# Substitutions in a nanobody designed against RecX

The starting design is a 113-residue nanobody (VHH) that sits on a largely helical face of the regulatory protein RecX, from unclassified Gammaproteobacteria. All structures and binding changes described here are computed predictions, not measurements.

Target sequence: MLRQAALSLLAQREQSEGELLRKLGRRFPGFDSLKAEVIAQLQSDGLQSDVRLAESYVRYRSQRGQGPNKIRNELSQKGVASSLITESLNDESIDWVALARFVVEKRFGESLVSSDLEPKERARRSRFLQQRGFHYEHISAAL

Starting design: EVQLVESGGGVVQPGGSLRLSCVASRIDFSFNYMAWYRQTPGNQRDWLATITSDGATIYADSVKGRFTVSRDNAKNTVYLQMNSLRPEDTALYYCRDQLFDYWGQGTLVTVSS

Numbering runs sequentially along each chain, not by an antibody scheme. On one side of the site, the binder's CDR2 and nearby framework cover target A11, Q12 and L47, while binder Y33 and Q98 hydrogen-bond along the target stretch from A11 to E14. On the other side, binder F31, F100 and Y102 lie against the helix carrying target S56, R59 and Y60. Binder D54, D28 and E1 form salt bridges with target R52, R59 and R64, respectively.

Mutant 1. With A56->N in CDR2 and Q98->P in CDR3, predicted affinity stays about the same. Binder A56 rests on target L47, whereas N56 lies against target G46 and hydrogen-bonds to its backbone. Binder P98 still touches target R13 but gives up the hydrogen bonds of Q98 to the backbone of target A11, Q12 and E14. Gains and losses may cancel, though neither substitution is tested alone. The starting design is kept.

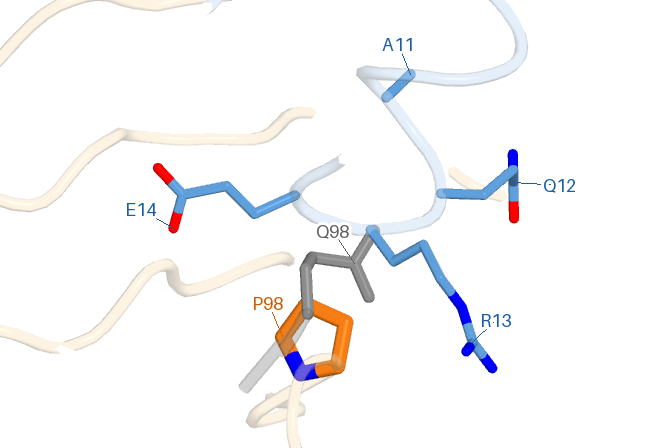
Q98->P is shown beside target A11, Q12, R13 and E14, with the old side chain gray, the new one orange and target residues blue. Here and below, any dashes link polar atoms that lie close in one sampled model; the description keeps to bonds found in a majority of the models.

Mutant 2. The CDR3 substitution L99->N is predicted to bind far more loosely than the starting design. Binder L99 lies against target E14, but the mutant has no reliable modelled placement, so contacts cannot explain the loss. Leucine stays.

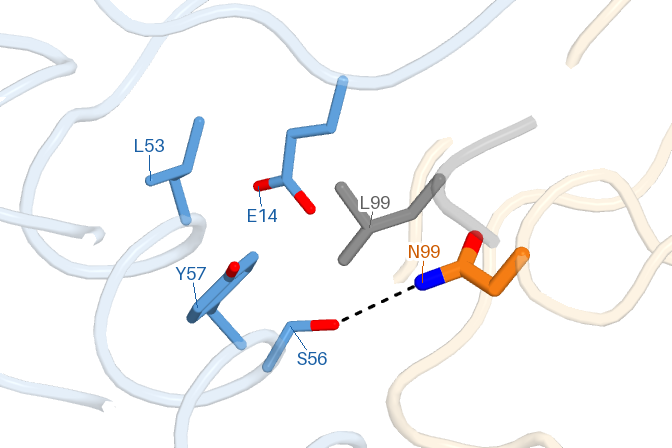
L99->N is shown with target E14, L53, S56 and Y57.

Mutant 3. In the modelled complex, A56->I binds less favorably than the starting design. Binder A56 fits against target L47, and with isoleucine the complex is too uncertain to read. A bulky, branched side chain may crowd this target loop, and the substitution is dropped.

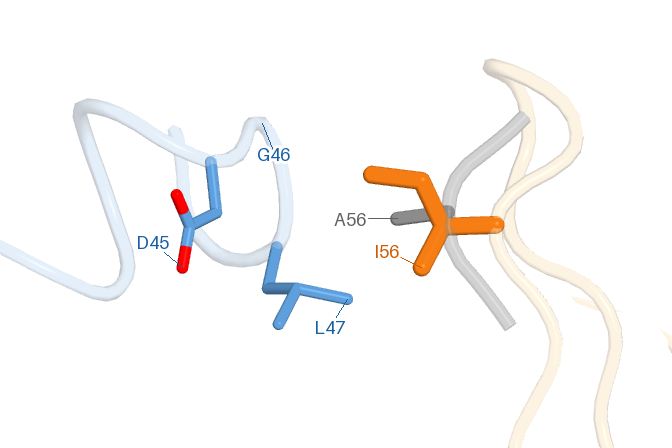
A56->I is shown with target D45, G46 and L47.

Mutant 4. Together, F31->W and N32->S in CDR1 are expected to leave the binder holding the target more tightly. Binder W31 keeps the contacts of phenylalanine with target S56 and R59, including the backbone hydrogen bond to S56, and also reaches E55. Binder N32 only grazes target E14 and S56, and S32 has no lasting contact. Nearby, binder Y33 exchanges its hydrogen bonds with target E14 and L47 for one to the L10 backbone. This comparison cannot divide the credit, and both substitutions enter the best design so far.

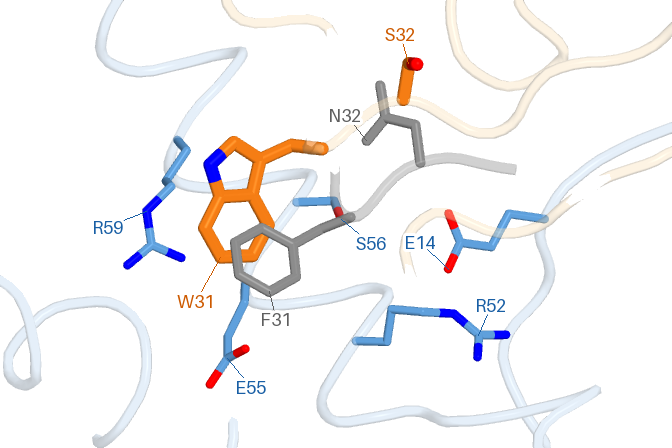
F31->W and N32->S are shown with target E14, R52, E55, S56 and R59.

Mutant 5. Where L99->G is made, predicted affinity falls steeply. Binder L99 now only brushes target R13, E14, L53, S56 and Y57, yet the glycine mutant cannot be placed with confidence. Removing the side chain may leave a gap or make CDR3 too flexible at this point. The substitution is discarded.

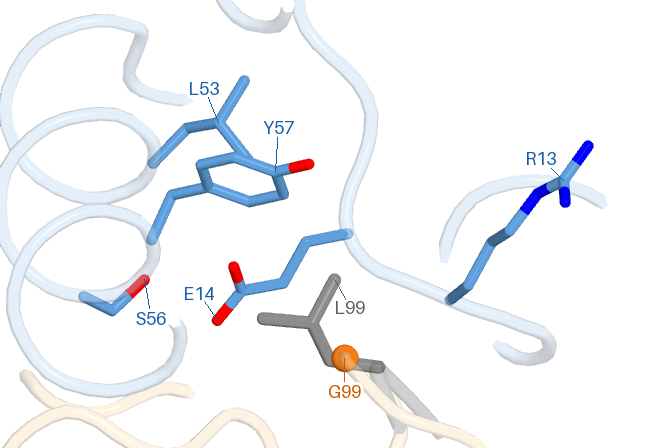
L99->G is shown with target R13, E14, L53, S56 and Y57.

Mutant 6. I58->V in CDR2 gives a binder predicted to be looser than the best design so far. Binder I58 covers a hydrophobic patch of target L7, L10, A11 and L47. Valine, one carbon smaller, just skims L7, A11 and L47, which suggests that the patch needs the longer reach. Isoleucine is retained.

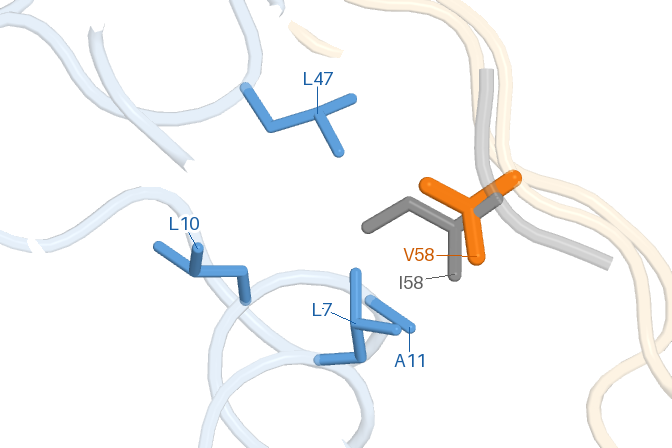
I58->V is shown with target L7, L10, A11 and L47.

Mutant 7. Modelled with the target, the CDR3 mutant R96->A binds less favorably than the best design so far. Binder R96 has only marginal contact with target Q12, and alanine has none that persists. So small a change explains little, and the arginine may instead help to shape CDR3. It stays in place.

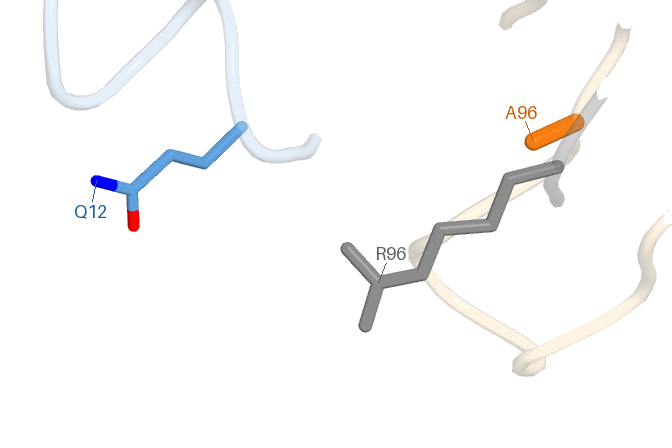
R96->A is shown with target Q12.

Mutant 8. W31->G is expected to leave binding about as tight as before. Binder G31 loses the ring's packing against target E55, S56 and R59 but keeps the backbone hydrogen bond to S56, while binder D28 settles against target R59. The large indole apparently brings little net benefit. The best design so far keeps W31.

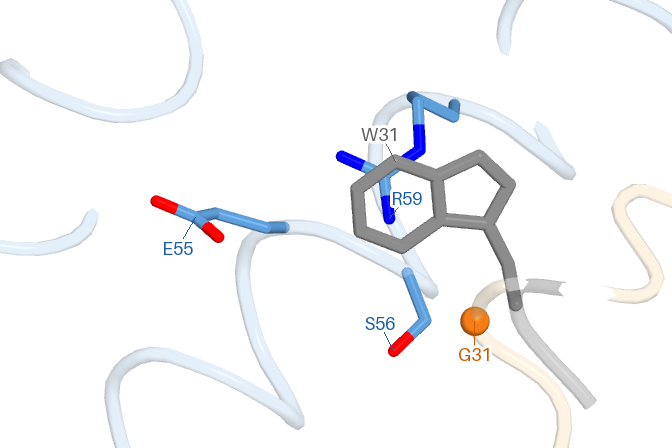
W31->G is shown with target E55, S56 and R59.

Mutant 9. With W31->F, predicted affinity climbs. Both rings lie against target E55, S56 and R59, so the contacts do not explain the preference, although the smaller ring may fit the helix surface more easily. This mutant becomes the best design so far. It differs from the starting design only by N32->S, which isolates that substitution as beneficial, presumably through an indirect effect on the binder's loops.

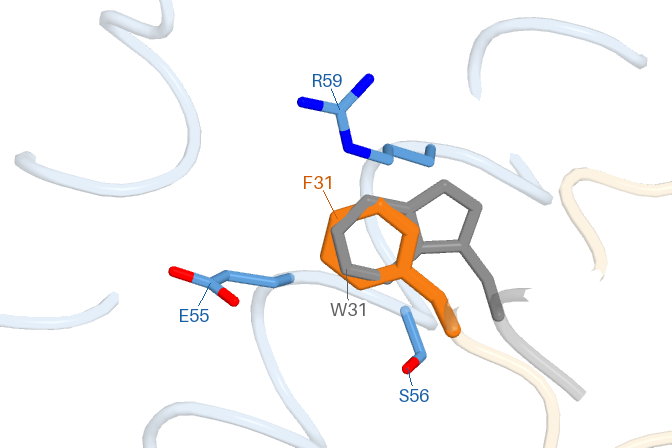
W31->F is shown with target E55, S56 and R59.

Mutant 10. Y33->F in CDR1 is predicted to bind far more loosely than the best design so far. Binder Y33 hydrogen-bonds to the backbone of target L10 and nestles against L10, R13 and E14. Phenylalanine loses that bond and lies against target E14 and R52, and the salt bridge from binder D28 to target R59 also disappears. The hydroxyl seems to anchor the ring, and perhaps CDR1 with it. Tyrosine is kept.

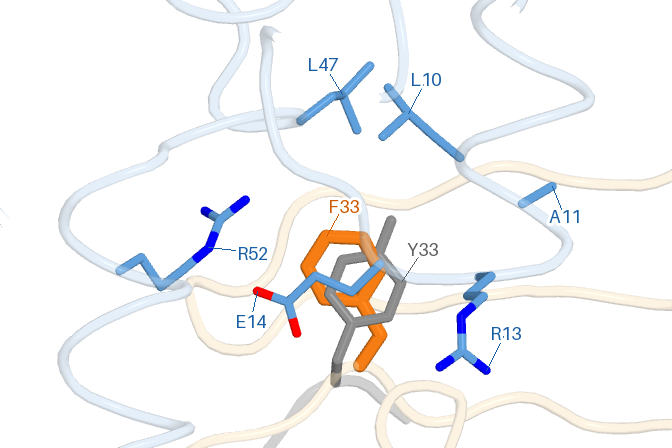
Y33->F is shown with target L10, A11, R13, E14, L47 and R52.

Mutant 11. In the computed complex, the CDR2 mutant S53->I binds much less favorably. Binder S53 scarcely reaches target R52, while isoleucine presses against it. However, binder D28 loses its salt bridge with target R59, and binder F31 loses contact with target E55. The added bulk may push the binder out of position along this helix, and the substitution is not carried forward.

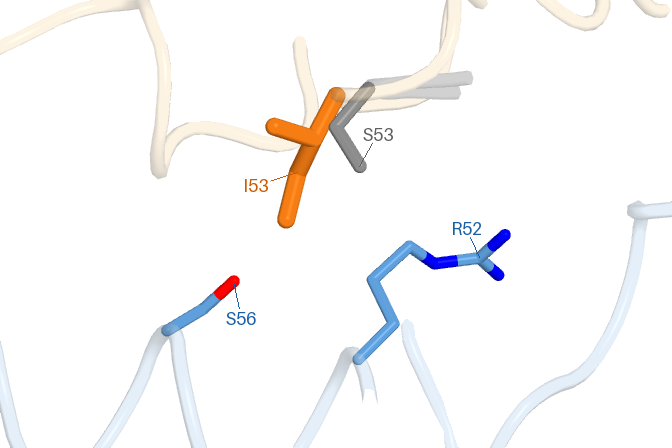
S53->I is shown with target R52 and S56.

Mutant 12. R96->F is expected to leave the binder holding the target far less tightly. Binder R96 again only grazes target Q12, and the mutant yields no dependable complex to inspect. Since both a small and an aromatic replacement fare worse, the charge or hydrogen bonding of arginine may matter more than its bulk. R96 remains.

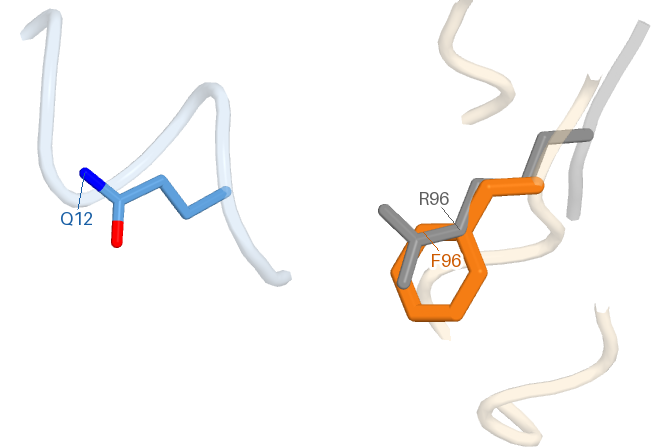
R96->F is shown with target Q12.

Mutant 13. Where L99->N is made again, now on the best design so far, predicted affinity rises. Binder L99 here rests against target S56, whereas N99 hydrogen-bonds to both the backbone and the side chain of target E14. An amide plausibly suits this polar spot, and it is carried forward. The same substitution fares far worse in mutant 2, whose background differs only in having N32. The smaller S32 may give N99 the room or loop geometry it needs.

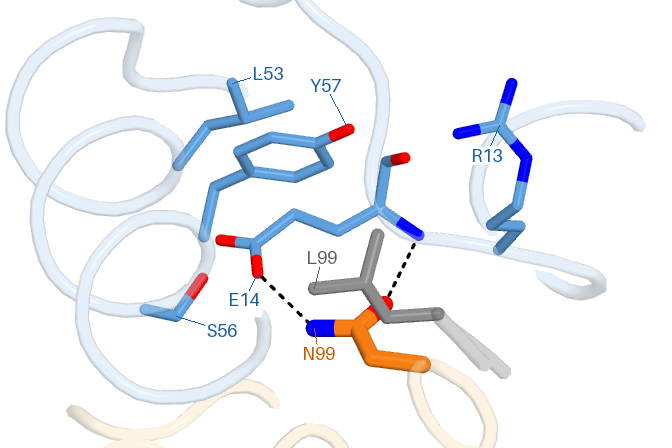
L99->N is shown with target R13, E14, L53, S56 and Y57.

Mutant 14. D28->S in CDR1 gives a binder predicted to be far looser than the best design so far. Binder D28 lies against target R59 in a salt bridge, while the short, neutral serine merely brushes target Y60. Binder F31 also loses target E55, and binder Y33 turns its hydrogen bond from the target L10 backbone to R52. The charge pair appears to hold CDR1 in register, and aspartate is retained.

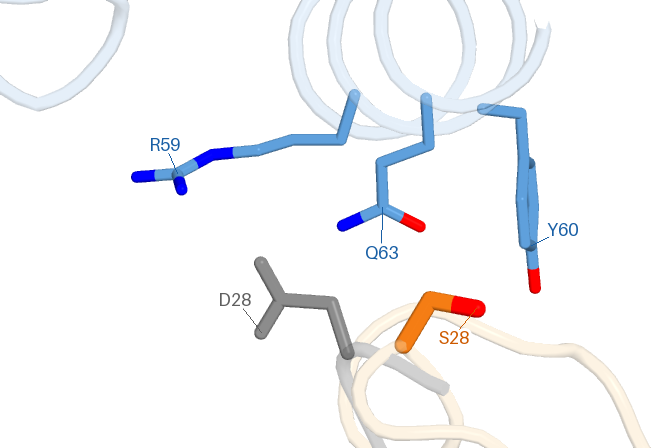
D28->S is shown with target R59, Y60 and Q63.

Mutant 15. In the modelled complex, the CDR3 mutant F100->G binds more favorably than the best design so far. The ring of binder F100 lies on target Y60, whereas G100 uses its backbone to hydrogen-bond with target R64. Binder D97 now sits against target Y60, and binder N99 gains a hydrogen bond to target S56. Removing the ring probably lets CDR3 settle closer to the helix. The substitution is kept.

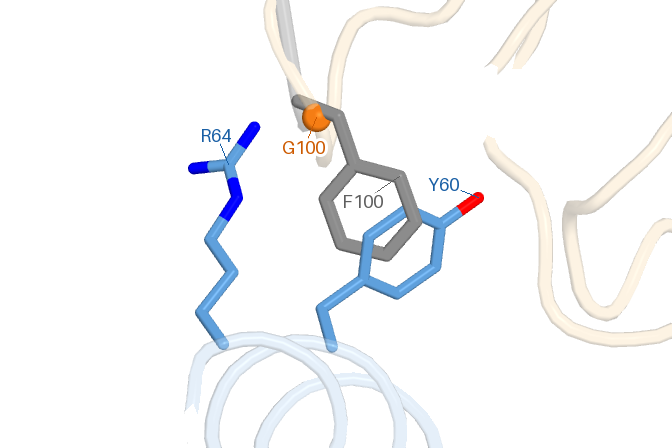
F100->G is shown with target Y60 and R64.

Mutant 15 is the best design overall, carrying N32->S, L99->N and F100->G. It is predicted to bind far better than the starting design, and its interface is modelled with confidence.

Final design: EVQLVESGGGVVQPGGSLRLSCVASRIDFSFSYMAWYRQTPGNQRDWLATITSDGATIYADSVKGRFTVSRDNAKNTVYLQMNSLRPEDTALYYCRDQNGDYWGQGTLVTVSS

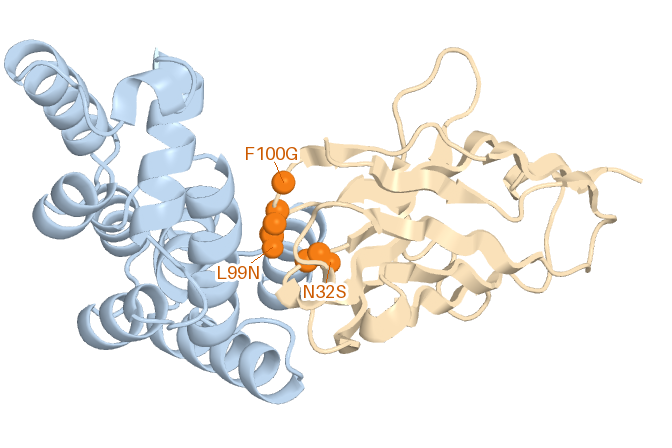
The final complex is shown with the target pale blue, the binder pale orange and the side chains that differ from the start as orange spheres.

Along the target's arginine-rich helix, the predictions favor acidic partners, with binder D28 facing target R59 and, though never varied, binder D54 facing target R52. They favor phenylalanine over tryptophan at binder position 31, tyrosine at 33 to reach the target L10 backbone, and isoleucine at 58 to cover target L7, L10 and L47. Binder T50 and Q98 add hydrogen bonds to the target backbone around A11, although neither is tested alone. In CDR3, the preferred residues are arginine at 96, asparagine at 99 for target E14 and S56, and glycine at 100 beside target R64, all in a binder with serine at 32.

The predictions disfavor isoleucine at the small binder positions 53 and 56, shortening I58, removing the charge of D28 or the hydroxyl of Y33, and placing alanine or phenylalanine at 96. At binder position 99 they disfavor glycine, and also asparagine while N32 is present, so a substitution rejected in one background can merit another test after the binder changes elsewhere.